# Shaping a minibinder for anthranilate synthase component 2

A phenylalanine at the end of a helix marks this site on anthranilate synthase component 2 from Bacillota. It sits between a valine and a glycine, with lysines and arginines around the wider patch. The binder is a helical miniprotein of 63 residues. All structures and statements about binding here come from computation, with nothing measured.

Target sequence: MIIIIDNYDSFTYNLYQYIGEINPEVAVYRNDAISLEELKKMDISHIIISPGPGFPKEAGISLEVIKELGRKIPILGICLGHQAIGEVFGGRVVHGQEMVHGKTSMIQHNGKNIFAEVATPVKATRYHSLVVEKESVPQVLRITAEGPEGEIMGLQHRKYPIFGVQFHPESIATEEGKKILQNFLKIEGGEKA

Starting binder sequence: GEEEIAEFNNLAVKYVESPGPGDIPPADLDRLEELARKYADDERMGLAADIVLVDVREARAAQ

Structure prediction before any mutation:
């Protein structure tokens, strides 16, 4: 089963619809409507942490899910979820130089894993005021995508199946966004607990 | 300080890129654990430190 942790995002239904088109065994829980213990009892193949408002510390269970489950269960963090990944591993989440509200950017990426067979550059929707501070990114995270001014647009853990994107693959304005989601859903986790 | 955070991060990446727990020098594993315990209550580094402590425990148990 695929689990979406909803951080009270206005567009969670778009994400749910795209994922459901790929695999109908998907459930959505708000970040304060399910416990880590309940999640540990489920047979989870993938976890997606949604966009949302505010800082990662205010995103309910999201930080604990990454910390406790991400070593074995594939995790994709989108926007706020990407920032939560940065924070779990010791990066700092800060205000960017400008508020980005629903405009697109050309994103350069490494062509691997979630970006396999995705054009580079690729056009993607951005909707954020917060970023992971580039100078604070811990070495266990690899930068996998960048915007036109070198701003971080993607992160991946070097060992664990943990992936983050600052942009919105669930937006219809993101070219190949569904391909990125398909690629993530093909990634397998480690041994089951 | 920042120098110890950099040391922690360097040791953590050395651990995660290691082929297996037997390929990690014991002194590096000891130092990584020491730094992780120091940072366990740190507002910024505490979550990363917790993950490292789980990793160290598993590495020692595999010996």
């Amino acid at each position: 089963m695929i689990i979406i942790i909803d951080n009270y995002d206005s567009f969670t239904y778009n994400l749910y619809q795209y994922i459901g088109e790929i695999n109908p065994e998907v459930a959505v829980y708000r970040n304060d409507a399910i416990s880590l213990e309940e999640l540990k009892k489920m047979d989870i193949s993938h976890i997606i942490i949604s966009p949302g408002p505010g800082f990662p510390k205010e995103a309910g269970i999201s930080l604990e899910v990454i910390k406790e489950l991400g070593r074995k269960i594939p995790i994709l963090g989108i926007c706020l979820g990407h920032q939560a990944i940065g924070e779990v591993f010791g990066g700092r989440v800060v205000h960017g130089q400008e508020m980005v509200h629903g405009k697109t950017s050309m994103i350069q990426h490494n062509g691997k894993n979630i970006f396999a067979e995705v054009a580079t550059p690729v056009k993607a929707t951005r909707y954020h005021s917060l970023v992971v501070e580039k100078e604070s990114v811990p070495q266990v995270l690899r930068i996998t995508a960048e915007g036109p001014e070198g701003e971080i647009m993607g992160l991946q853990h070097r060992k664990y199946p943990i992936f983050g994107v600052q942009f919105h693959p669930e937006s219809i304005a993101t070219e190949e966004g569904k391909k990125i989601l398909q690629n993530f859903l093909k990634i397998e986790g480690g041994e089951k607990a | 300080g920042e120098e110890e955070i950099a040391e922690f991060n360097n040791l953590a990446v050395k651990y995660v890129e290691s082929p297996g727990p037997g390929d990690i020098p014991p002194a590096d594993l000891d130092r990584l654990e020491e730094l992780a315990r120091k940072y366990a209550d740190d507002e910024r580094m505490g979550l990363a430190a917790d993950i490292v402590l789980v990793d160290v425990r598993e590495a020692r148990a595999a010996q």

Each variant makes one replacement in the best design so far and is compared with that design.

## The central contact and the first helix

What does A48L do? The binder's A48, in its third helix, rests on target F89 and shares a backbone-to-backbone hydrogen bond with target V88.

Prediction: The variant is a poorer predicted binder. Leucine keeps both contacts, but the binder's M45 leaves target G90. Where two backbones come this close, a larger side chain probably nudges its neighbors out of place.

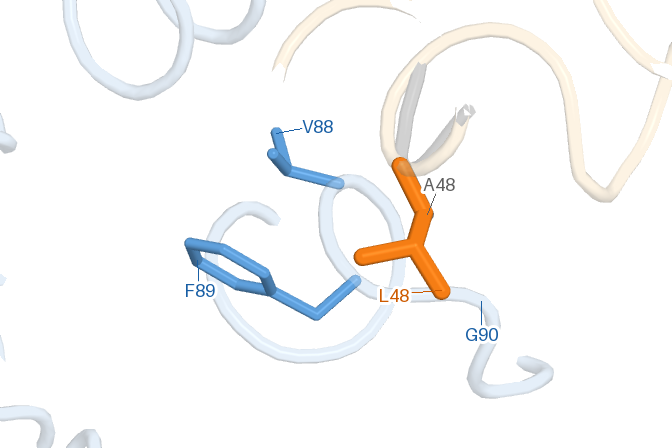
A48L is shown beside target V88, F89 and G90, with the old side chain in gray, the new one in orange and the target's residues in blue. Throughout, dashed lines are the polar contacts of just the one model drawn; the discussion ignores those that don't recur across predictions.

How does V13I fare? V13, in the binder's first helix, lies against target Q139.

Prediction: Predicted binding is weaker. The variant has no reliable modelled position on the target, so its contacts cannot be read. Isoleucine adds only one carbon, which suggests there may be little spare room here.

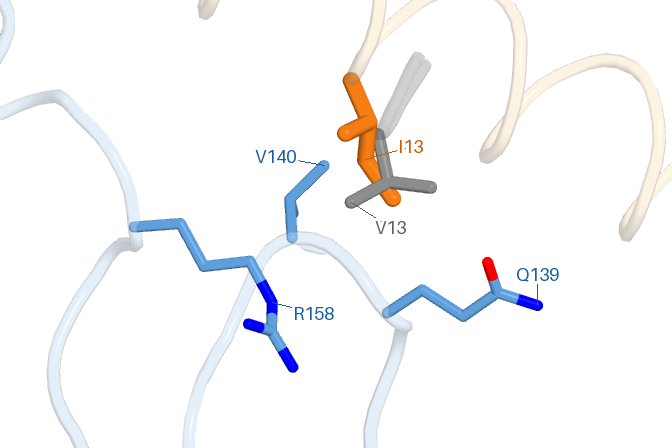
V13I is shown with target Q139, V140 and R158.

What follows from V16E? The binder's V16, a turn further along that helix, packs against target K159.

Prediction: Predicted affinity decreases sharply, and the placement of the binder becomes uncertain. Glutamate might seem a natural partner for lysine, but much of a lysine side chain is hydrocarbon. Valine may be covering that nonpolar stretch, where a charge would be costly to bury.

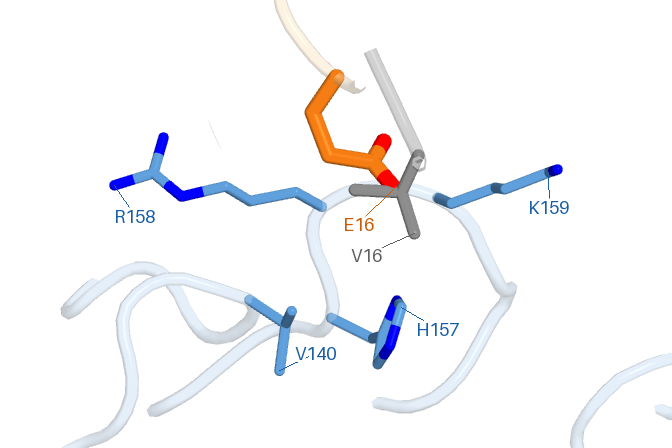
V16E appears alongside target V140, H157, R158 and K159.

## Along the two contacting helices

What is the effect of M45S? M45, at the start of the binder's third helix, lies over target G90.

Prediction: This is a much poorer predicted binder, with no dependable arrangement on the target. Glycine has no side chain and leaves the backbone exposed. Methionine can cover such a surface, whereas serine is probably too short and polar.

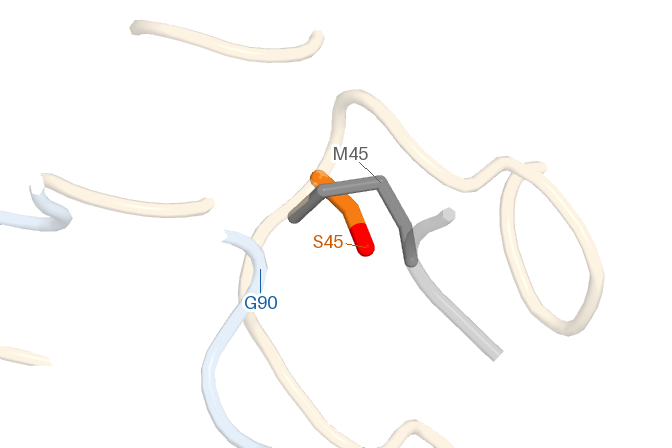
M45S is shown near target G90, with the variant laid onto the earlier design's pose.

What about E58D? Toward the far end of the same helix, the binder's E58 forms a salt bridge with target R71.

Prediction: Predicted binding is essentially unchanged, and the starting design stays. Aspartate still pairs with R71. The binder's D55 now also packs against that arginine, while its E43 loses a salt bridge to target K57. Either length of acid seems to serve.

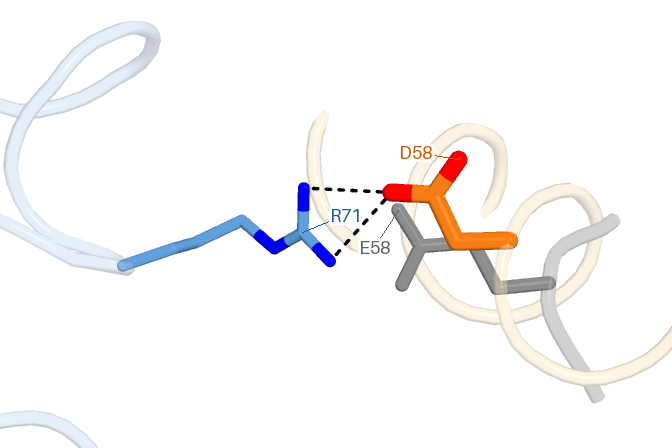
E58D is drawn with target R71.

How does the design respond to A12V? A12, in the binder's first helix, only grazes target V140.

Prediction: Predicted affinity decreases, and the complex cannot be modelled with confidence. So faint an original contact explains little. A branched side chain may crowd its surroundings, and valine also favors a helix less than alanine does.

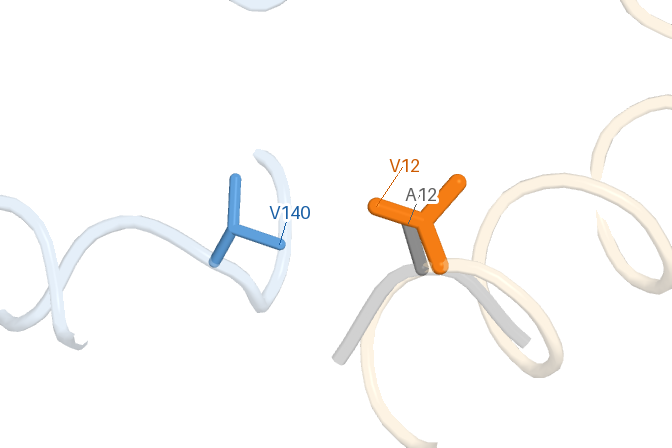
A12V is shown next to target V140.

What comes of L47M? L47, in the binder's third helix, nestles against target L63, K67 and V88.

Prediction: Predicted binding is much stronger, and this variant becomes the best design so far. Methionine keeps those partners and also reaches target E87. Further along, the binder's I51 now meets target Y160, while its D55 gains packing against target R71 and a salt bridge to target K159. The longer, unbranched side chain probably follows the surface more closely and lets the whole helix settle.

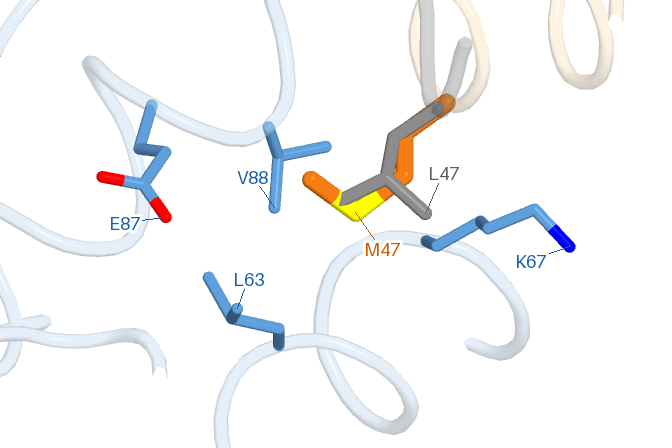
L47M is shown among target L63, K67, E87 and V88.

## The charged rim

With M47 in place, what does D55E do? D55, in the binder's third helix, leans on target R71, forms salt bridges with R71 and K159, and hydrogen-bonds to target Y160.

Prediction: Predicted affinity holds about level, and D55 is retained. Glutamate keeps the hydrogen bond and packs against Y160, but gives up the salt bridges and the contact with R71. The binder's I51 loses touch with target R71 and Y160, and its E17 stops packing against target R158. The contacts do not explain why these losses cost so little.

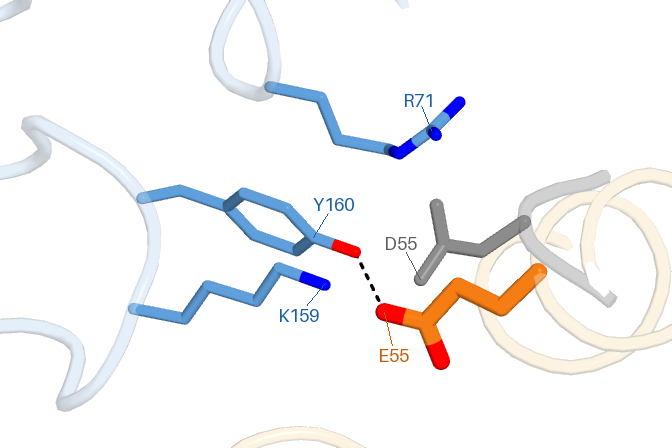
D55E appears with target R71, K159 and Y160.

What happens with R44E? R44, in the loop before the binder's third helix, hydrogen-bonds to the backbone of target G90 and lies against target R92, despite their shared positive charge.

Prediction: Predicted binding is far weaker, and no trustworthy binding geometry emerges. Reversing the charge looks attractive on paper. However, arginine can donate a hydrogen bond to a backbone carbonyl and stack against another arginine, and those interactions may outweigh the repulsion.

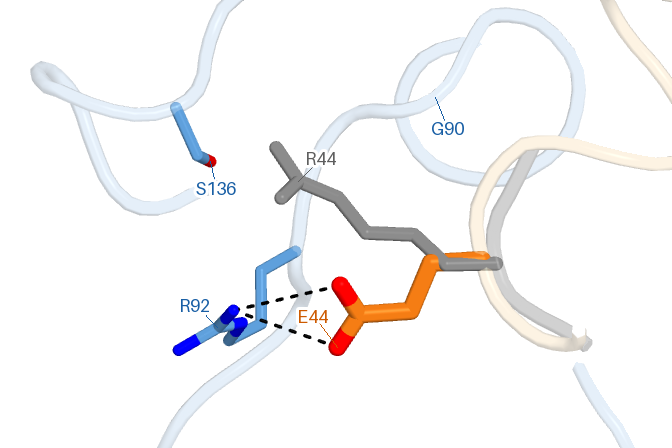
R44E is shown with target G90, R92 and S136.

How does E17G turn out? E17, in the binder's first helix, lies along target R158 and forms a salt bridge with it.

Prediction: The replacement gives a much poorer predicted binder. Glycine makes no consistent contact with the target, and the binder's D55 loses its packing against target R71 and its bridge to target K159. Removing the side chain likely releases an anchor, and glycine's flexibility may also loosen the helix.

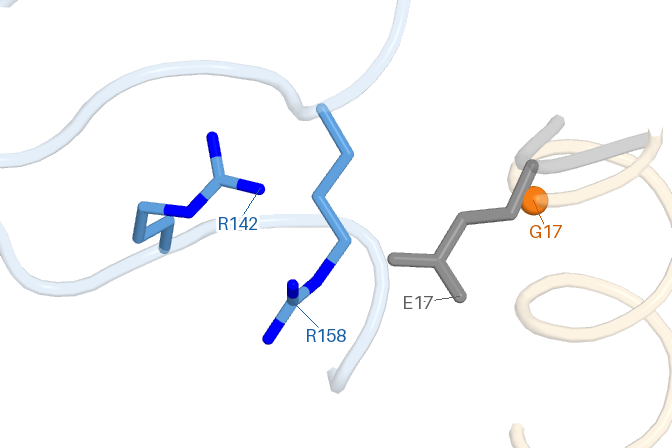
E17G is drawn near target R142 and R158.

What does E58R bring? The binder's E58 is still paired with target R71.

Prediction: Predicted affinity falls steeply. The new arginine finds a salt bridge with target E191 and touches A193 at the end of the target chain, but it also puts a positive charge beside R71. The binder's I51 loses target R71 and Y160, and its E17 no longer packs against target R158. Since aspartate is tolerated here, negative charge seems to matter more than exact length.

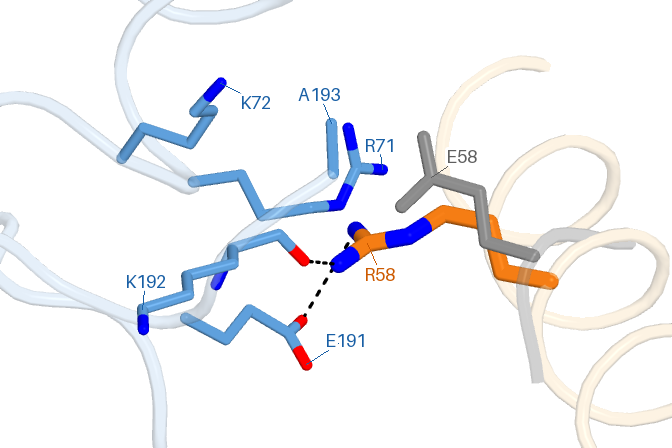
E58R is shown with target R71, K72, E191, K192 and A193.

And D55W? The binder's D55 sits among target R71, K159 and Y160, making salt bridges to the basic residues and a hydrogen bond to the tyrosine.

Prediction: Predicted binding is much weaker, leaving the binder's position unresolved. Glutamate is accepted here even without the salt bridges, so their loss alone is an unlikely explanation. Tryptophan may be too bulky, and it cannot accept a hydrogen bond from Y160 as an acid can.

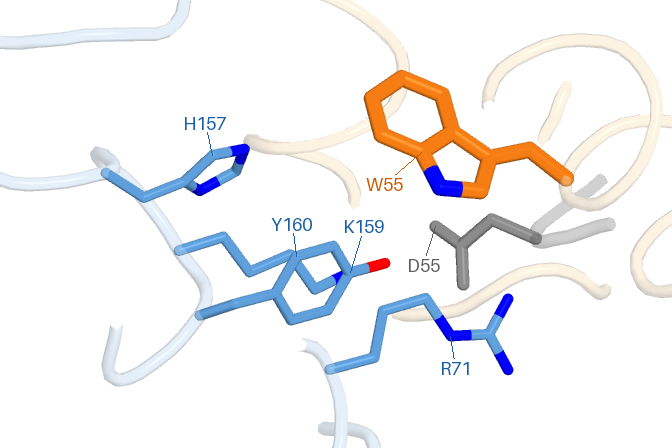
D55W appears among target R71, H157, K159 and Y160.

## The middle of the third helix

How does A48S compare? The binder's A48 touches target F89 while its backbone hydrogen-bonds to that of target V88.

Prediction: Predicted affinity decreases greatly. Serine preserves both contacts, though the binder's I51 parts from target Y160. That modest shift hardly accounts for the size of the drop. A hydroxyl may be poorly satisfied against the nonpolar phenylalanine ring.

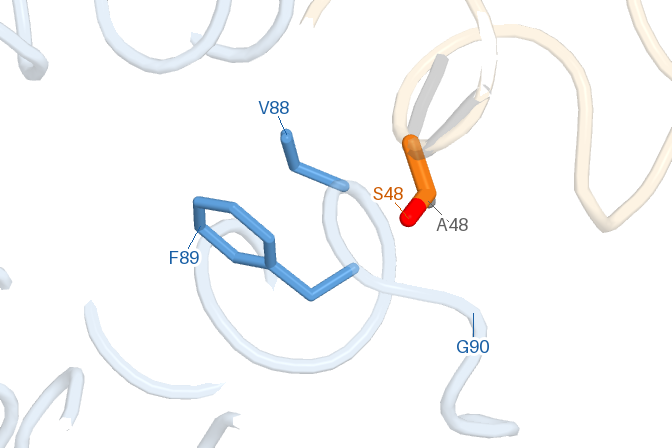
A48S is shown beside target V88, F89 and G90.

What does A48L do now that the binder carries M47? The alanine it replaces has the same partners as before, target V88 and F89.

Prediction: Once again it makes a poorer predicted binder. Leucine holds the local contacts, but the binder's M45, D50 and I51 lose their packing against target G90, K67 and Y160, respectively. Together with the serine result, this suggests that the position needs to be both small and nonpolar.

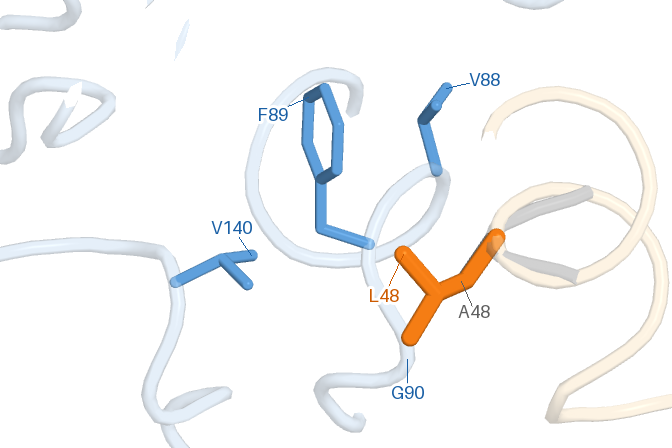
A48L is drawn with target V88, F89, G90 and V140.

What is the result of V54K? V54, in the binder's third helix, only brushes target R71.

Prediction: Predicted binding is stronger, and the replacement is kept. Lysine forms a salt bridge with target E68, although it also lies near the positive target K67. The binder's D50 stops packing against K67 and comes close to the like-charged E68. The new bridge probably outweighs these costs by putting a lightly used position to work.

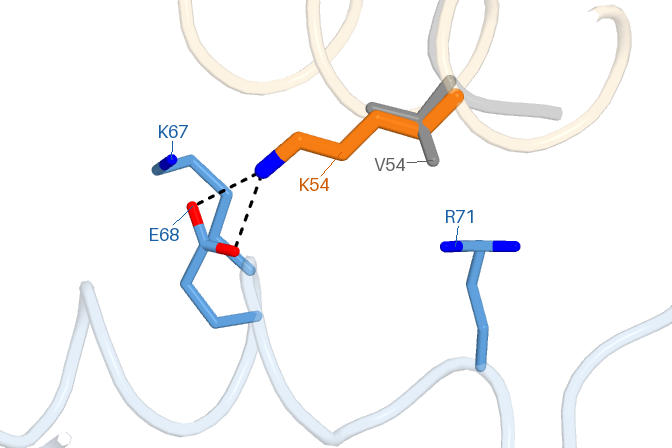
V54K is shown with target K67, E68 and R71.

## What this target wants

The best design overall carries L47M and V54K. Its predicted binding is much stronger than that of the starting design, and its interface is modelled with confidence.

Final binder sequence: GEEEIAEFNNLAVKYVESPGPGDIPPADLDRLEELARKYADDERMGMAADIVLKDVREARAAQ

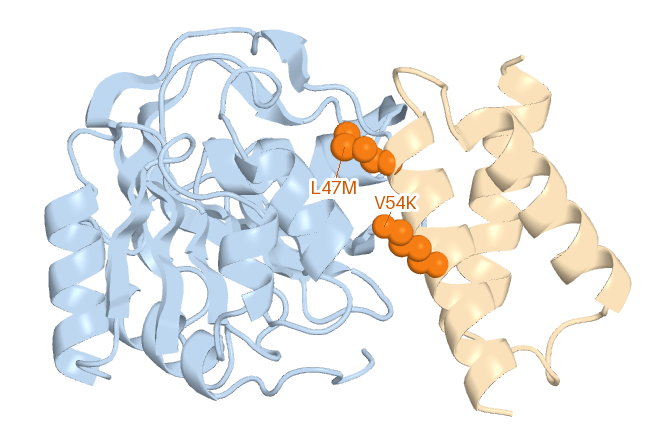
The whole final complex is shown with the target in pale blue, the binder in pale orange and the side chains that differ from the start as orange spheres.

The predictions favor a closely fitted nonpolar center on the binder's third helix: methionine at 45 over target G90, methionine at 47 against target L63, K67, E87 and V88, and alanine at 48 beside target F89. The binder's I51 extends this surface to target Y160, though no variant tests it. On the first helix, they favor alanine at 12 and valines at 13 and 16, facing the target's loops around Q139 and K159.

Around the rim, they favor acids at binder positions 17, 55 and 58, facing target R158, K159 and Y160, and R71, respectively. Aspartate and glutamate serve about equally at 55 and 58. Positive charge suits binder position 54, where lysine reaches target E68, and position 44, where arginine bonds to the backbone of target G90.

They disfavor added bulk at binder positions 12, 13 and 48, tryptophan at 55, serine at 45 or 48, glycine at 17 and arginine at 58. Nor is a nearby positive charge reason enough to add an acid: glutamate at 16 or 44 greatly weakens predicted binding.